Changing a nanobody against a CBS domain-containing protein from Aeropyrum

Target, the Aeropyrum CBS domain-containing protein: MYSAYKSIDAAVKPLTAAPQTPVREVVKMMYTQGKSAAVVVDQDNRPIGIFTERDVVRVVATGGDLDAPVEEYMTRNPVAVRDNESLTKALALMIEHRVRHLPVVDQEGKLVGIITASSITEVLKRYKEEVGELE

Starting nanobody, numbered sequentially along the chain: QVQLVESGGGLVQAGGTLKLSCAASGSPKKISYMAWYRQAPGKQRELVASISRSPDTYYADSVKGRFTISKDNAENTLYLRMNSLKPEDTAVYYCKAGEYPKRDGIDYWGQGTQVTVSS

All structures and binding outcomes here are predicted by a computer model's assessment of the interface, and none is measured.

1. Q: What does Y33D do in the binder's CDR1? A: Predicted binding is much weaker than for the starting design, which remains the incumbent. Binder Tyr33 hydrogen-bonds to target Asp65 and rests against Asp65, Ala68 and Pro69. The variant cannot be placed reliably, probably because aspartate removes the ring and brings negative charge to an acidic loop.

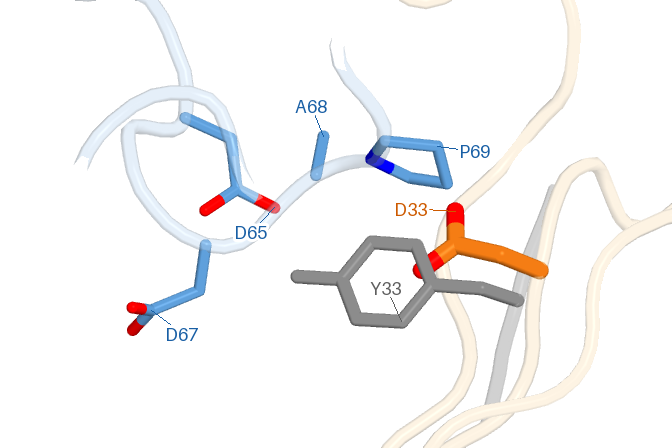
Y33D, with the old side chain gray, the new one orange, and target Asp65, Asp67, Ala68 and Pro69 blue. Here and below, any dashes link polar atoms that lie close in one sampled model; some don't hold up in repeat predictions, and the text doesn't count them.

2. Q: How does K96Y/K102T fare in CDR3? A: It brings a large predicted loss. Both binder lysines form salt bridges with target Asp65, which neutral tyrosine and threonine cannot do. No dependable complex emerges, and the cost of each change is not separated.

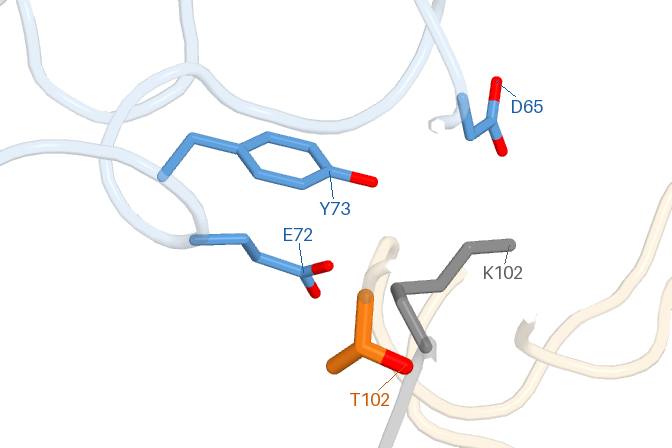
K102T, overlaid on the incumbent's pose, with target Asp65, Glu72 and Tyr73.

3. Q: What about K102G alone? A: Predicted affinity decreases sharply, and the binding mode becomes uncertain. Glycine gives up the salt bridge to target Asp65 and may also loosen CDR3. Binder Lys96 apparently cannot compensate.

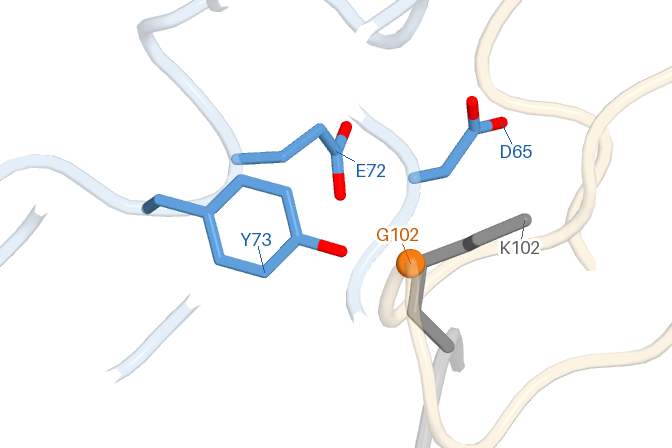
K102G, shown with target Asp65, Glu72 and Tyr73.

4. Q: What happens with K102G/G105R in the same loop? A: Predicted affinity increases, and this design becomes the incumbent. Binder position 102 loses its salt bridge to target Asp65, but Arg105 makes one where glycine had no lasting contact. Binder Pro101 also settles against target Glu72 and Tyr73. Comparison with trial 3 credits the recovery to G105R, probably because it restores a positive partner for Asp65.

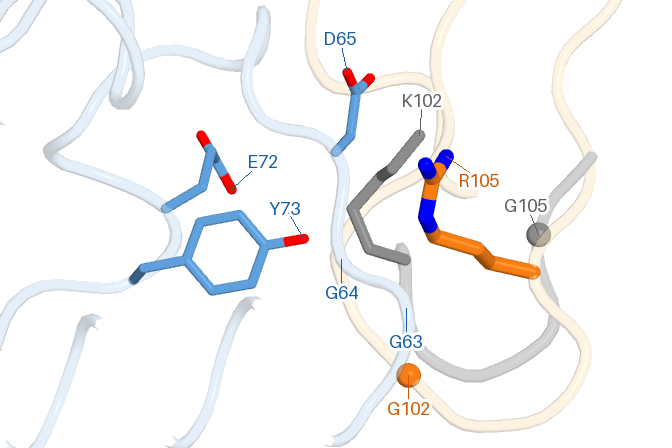
K102G/G105R, with target Gly63, Gly64, Asp65, Glu72 and Tyr73.

5. Q: How does S32D/D56E, spanning CDR1 and CDR2, compare with the incumbent? A: Its predicted affinity is far lower. Binder Ser32 lies against target Glu72, while binder Asp56 touches target Gln20 and sits near Glu71. The variant has no trustworthy placement. A new acid beside Glu72 could be repelled, though the longer acid at 56 may contribute.

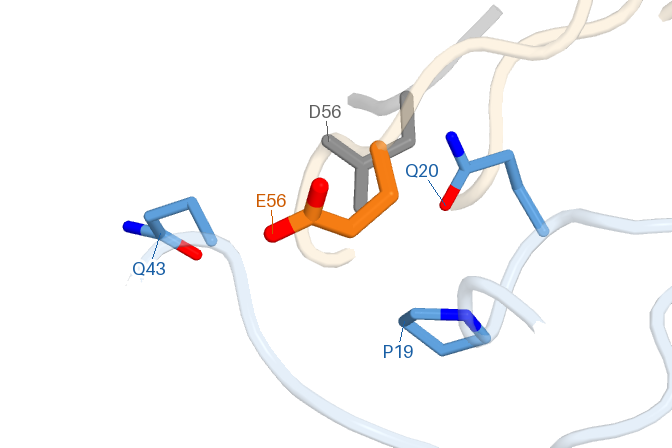
D56E, with target Pro19, Gln20 and Gln43.

6. Q: What follows from S54G/R105L, in CDR2 and CDR3? A: A large predicted loss follows, with no settled complex. Binder Ser54 only grazes target Glu71, whereas binder Arg105 pairs with target Asp65. Leucine cannot keep that salt bridge, making it the likelier cause.

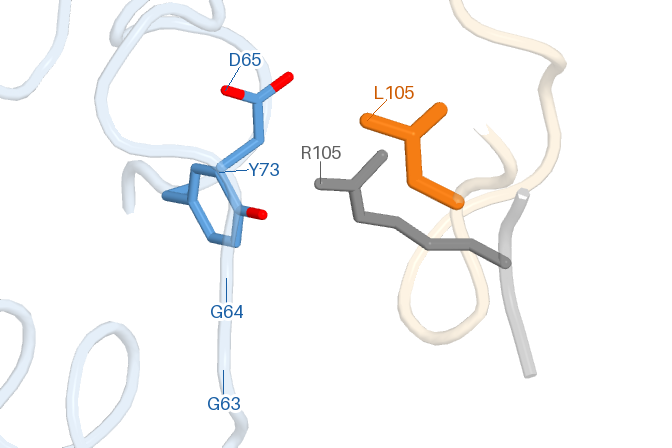
R105L, overlaid on the incumbent's pose, with target Gly63, Gly64, Asp65 and Tyr73.

7. Q: What is the effect of S32G/Y33K in CDR1? A: Predicted binding is much weaker, and the pose is unresolved. Glycine removes the side chain beside target Glu72. Lysine might seem suited to target Asp65, but it probably cannot replace a tyrosine that both hydrogen-bonds there and covers Ala68 and Pro69.

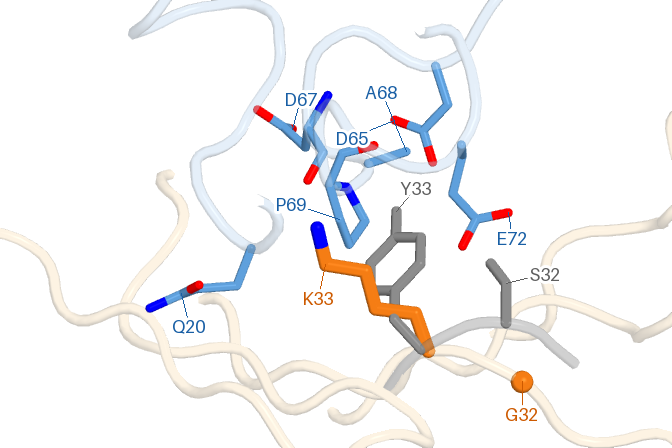
S32G/Y33K, overlaid on the incumbent's pose, with target residues including Asp65, Ala68, Pro69 and Glu72.

8. Q: Where does E99Q/P101I in CDR3 lead? A: Predicted affinity is lower. Binder position 99 has no lasting contact before or after. Ile101, however, loses the proline's packing against target Glu72 and Tyr73, and binder Ser32 also comes away from Glu72. The rigid proline may hold the loop in a shape that fits this helix.

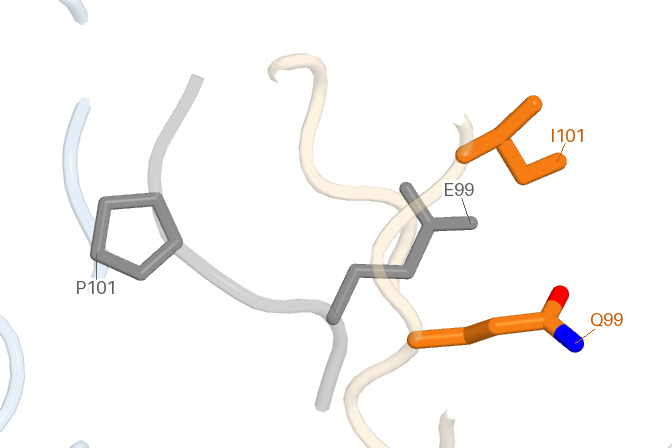
E99Q/P101I, with the incumbent overlaid on the variant's pose.

9. Q: What does S32T/Y58N do across CDR1 and CDR2? A: Predicted affinity decreases steeply, leaving no reliable pose. Binder Tyr58 lies on target Pro22 and Glu25, a surface that the small, polar asparagine is unlikely to cover. Threonine's extra methyl group might also crowd target Glu72.

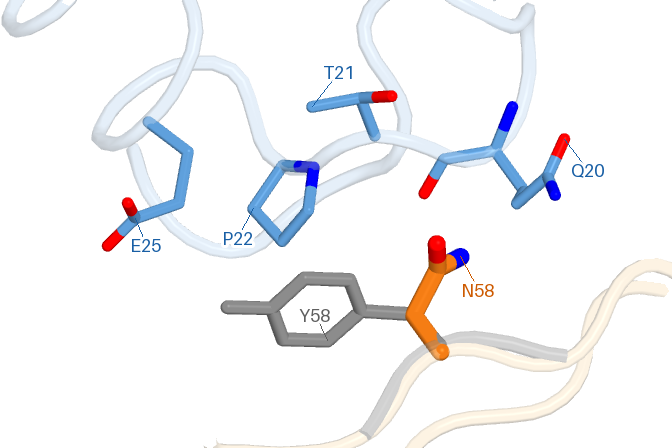
Y58N, overlaid on the incumbent's pose, with target Gln20, Thr21, Pro22 and Glu25.

10. Q: How does Y33F fare in CDR1? A: The predicted loss is large, and the model cannot settle on a complex. Phenylalanine keeps a ring that could meet target Ala68 and Pro69 but lacks the hydroxyl that bonds to Asp65. Since nothing else changes, that hydrogen bond appears important.

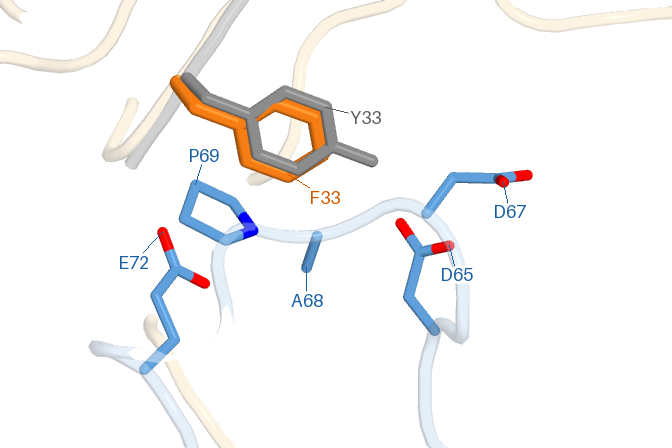
Y33F, with target Asp65, Asp67, Ala68, Pro69 and Glu72.

11. Q: What comes of Y100T/P101K in CDR3? A: Predicted binding is weaker. Binder Thr100 hydrogen-bonds to target Glu72, where tyrosine had packed. Lys101 keeps neither of the proline's contacts with target Glu72 and Tyr73, and binder Ser32 loses its contact too. The new bond seems too little to offset the missing packing.

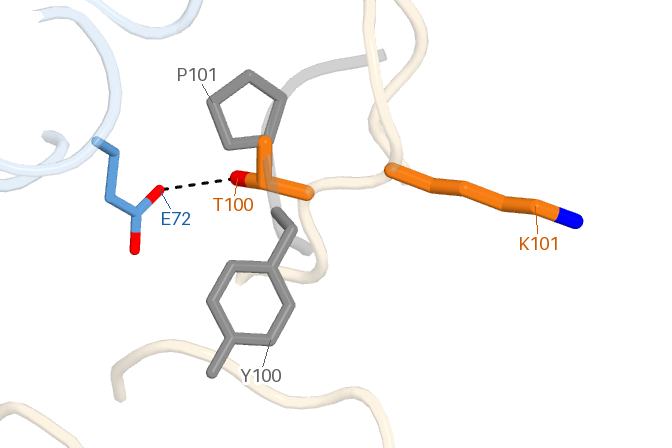
Y100T/P101K and target Glu72, with the incumbent overlaid on the variant's pose.

12. Q: What about S54Y/Y58S, both in CDR2? A: Predicted affinity is far lower, with no credible placement. Binder position 54, which only brushed target Glu71, acquires a bulky ring, while position 58 loses the ring that covered target Pro22 and Glu25. As in trial 9, removing Tyr58 is a plausible but unisolated cause.

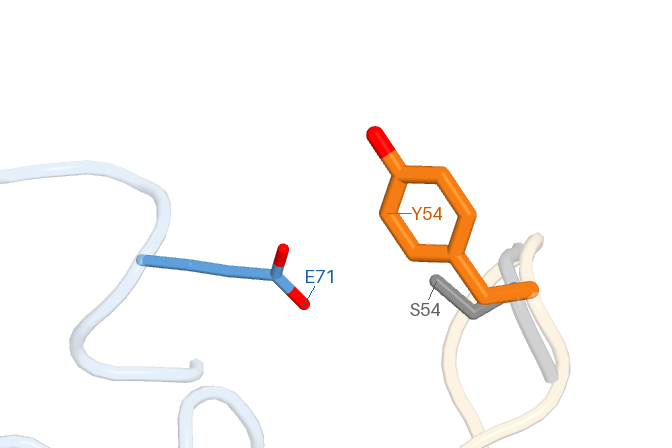
S54Y, overlaid on the incumbent's pose, with target Glu71.

13. Q: How does G98V/P101I in CDR3 turn out? A: It gives a large predicted loss. Binder Val98 makes a faint contact with target Asp65, where glycine had no steady one. Meanwhile, position 101 leaves target Glu72 and Tyr73, and binder Ser32 leaves Glu72. The loss exceeds that in trial 8, perhaps because valine strains the loop, though the contacts do not explain the difference.

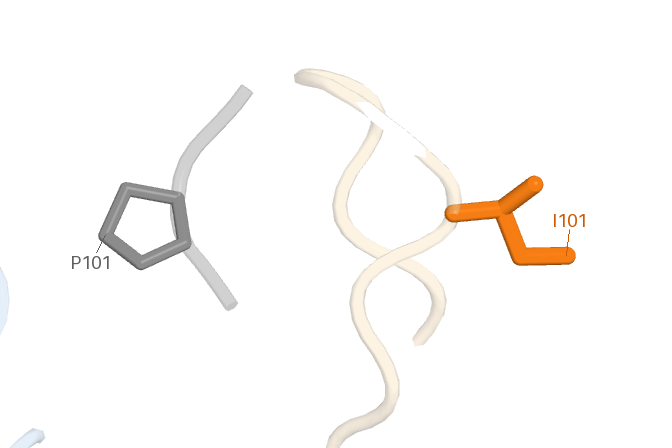
P101I, with the incumbent overlaid on the variant's pose.

14. Q: What does P101L/R105D do in CDR3? A: Predicted binding becomes much weaker, and no clear pose remains. The proline that met target Glu72 and Tyr73 is gone. The arginine paired with target Asp65 becomes an acid, probably turning attraction into repulsion.

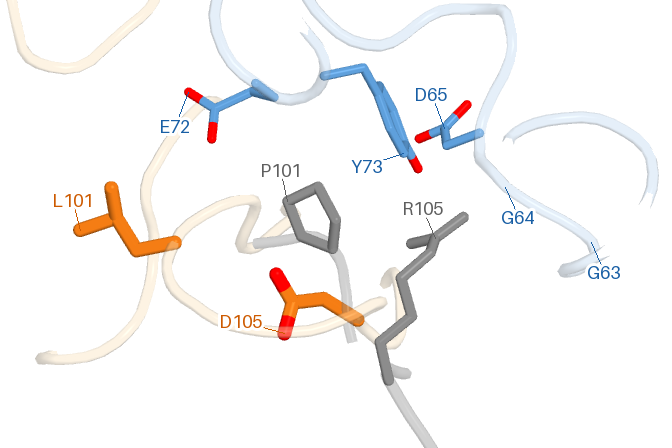
P101L/R105D, overlaid on the incumbent's pose, with target Gly63, Gly64, Asp65, Glu72 and Tyr73.

15. Q: What happens with S32K/Y58S, in CDR1 and CDR2? A: Predicted affinity decreases greatly, and the geometry is uncertain. Lysine could in principle pair with target Glu72, but it may be too long for the serine's place. The binder also gives up its aromatic contact with target Pro22 and Glu25.

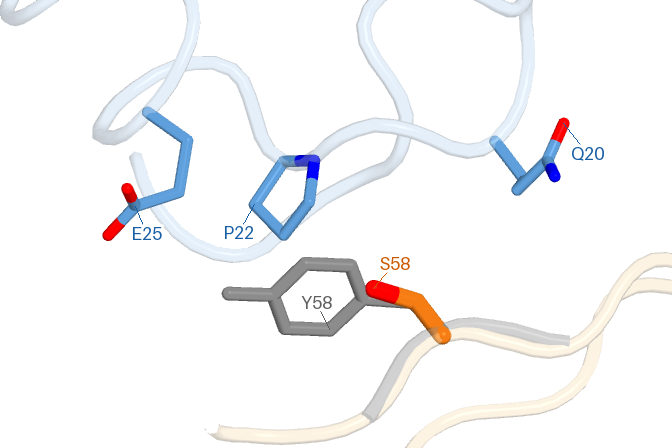
Y58S, overlaid on the incumbent's pose, with target Gln20, Pro22 and Glu25.

16. Q: How does P101I/D107S in CDR3 compare? A: Its predicted affinity is much lower. Ser107 removes a binder acid near target Asp65 and touches that residue lightly. Yet binder Arg105 trades its Asp65 salt bridge for a hydrogen bond to target Tyr73, and the packing from binder positions 101 and 32 disappears. These losses seem to outweigh any relief from repulsion.

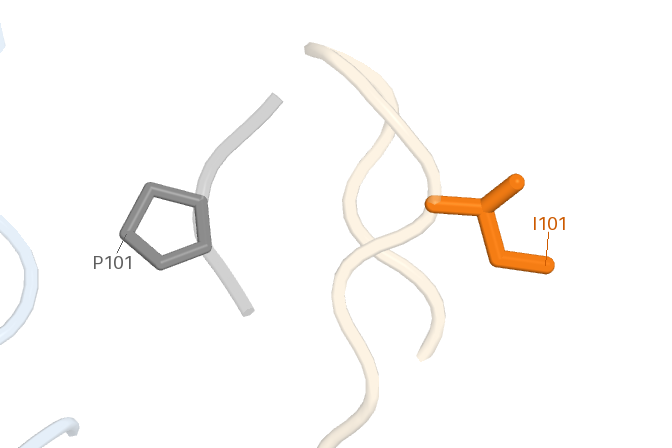
P101I, with the incumbent superposed on this variant's pose.

17. Q: What is the effect of Y58M/Y100V, in CDR2 and CDR3? A: The result is a large predicted loss, without a dependable pose. Binder Tyr58 meets target Pro22 and Glu25, and binder Tyr100 meets target Glu72. Both replacements are hydrophobic, which suggests that this property alone is insufficient at one or both positions.

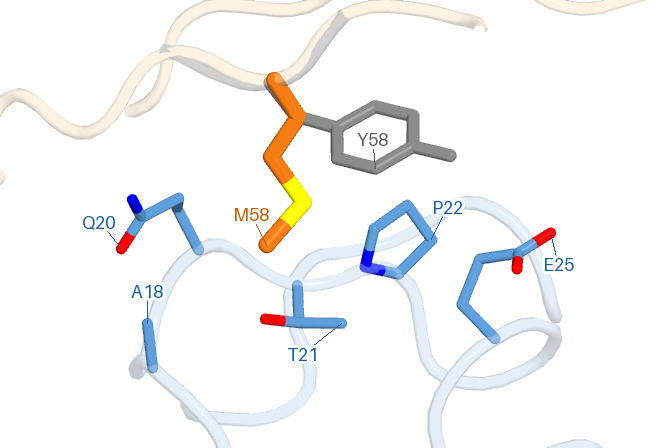
Y58M, overlaid on the incumbent's pose, with target residues including Gln20, Pro22 and Glu25.

18. Q: What does Y100R do in CDR3? A: Predicted binding is much stronger, and this design becomes the incumbent. Arg100 only skims target Glu72, where tyrosine had packed. Elsewhere, binder Tyr33 gains packing against target Asp67, and binder Arg105 gains a hydrogen bond to the backbone of target Gly63. Arg100's own contact does not explain the gain; its charge may suit the acidic surface, or the change may let the loop settle better.

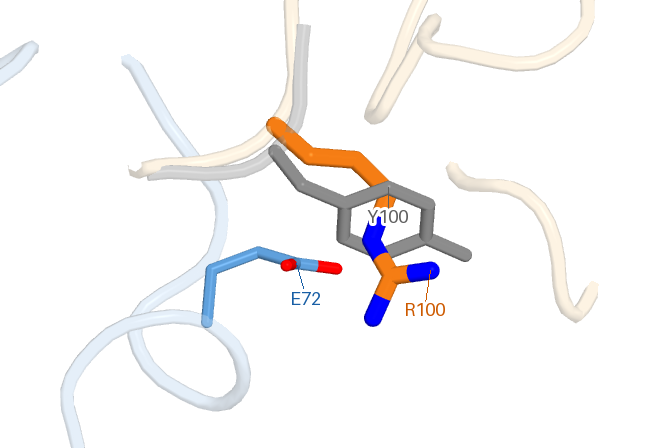
Y100R, with target Glu72.

The best design overall carries Y100R/K102G/G105R, with a confidently modelled interface and far higher predicted affinity than the start.

Final nanobody: QVQLVESGGGLVQAGGTLKLSCAASGSPKKISYMAWYRQAPGKQRELVASISRSPDTYYADSVKGRFTISKDNAENTLYLRMNSLKPEDTAVYYCKAGERPGRDRIDYWGQGTQVTVSS

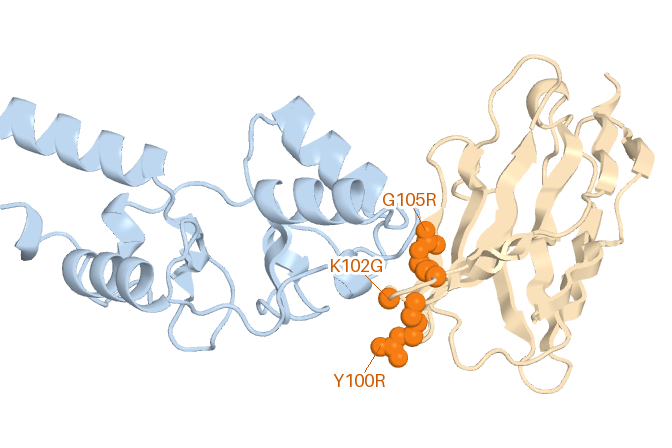
The whole final complex, with the target pale blue, the binder pale orange and the Y100R/K102G/G105R side chains as orange spheres.

The predictions favor a binder that surrounds target Asp65 with a hydrogen bond from Tyr33 and positive charges from Lys96 and Arg105. Position 33 appears to need tyrosine's hydroxyl, and glycine at 102 is favored only alongside Arg105. At the target's Glu72 and Tyr73, the favored design offers a rigid Pro101 and a small Ser32, with Arg53 forming a salt bridge to Glu72 and Arg100 nearby. It also keeps aromatic Tyr58 against target Pro22 and Glu25. The evidence for binder positions 32, 58, 96 and 101 comes only from paired changes.

Binder Tyr37 hydrogen-bonds to target Asp67, Leu47 lies against target Pro22 and Asp67, and Thr57 makes a backbone hydrogen bond with target Gln20, although these, like Arg53, are untested. The predictions argue against adding acids beside this acidic site, leaving Asp65 with fewer positive partners, or replacing the binder's Tyr33, Tyr58 or Pro101.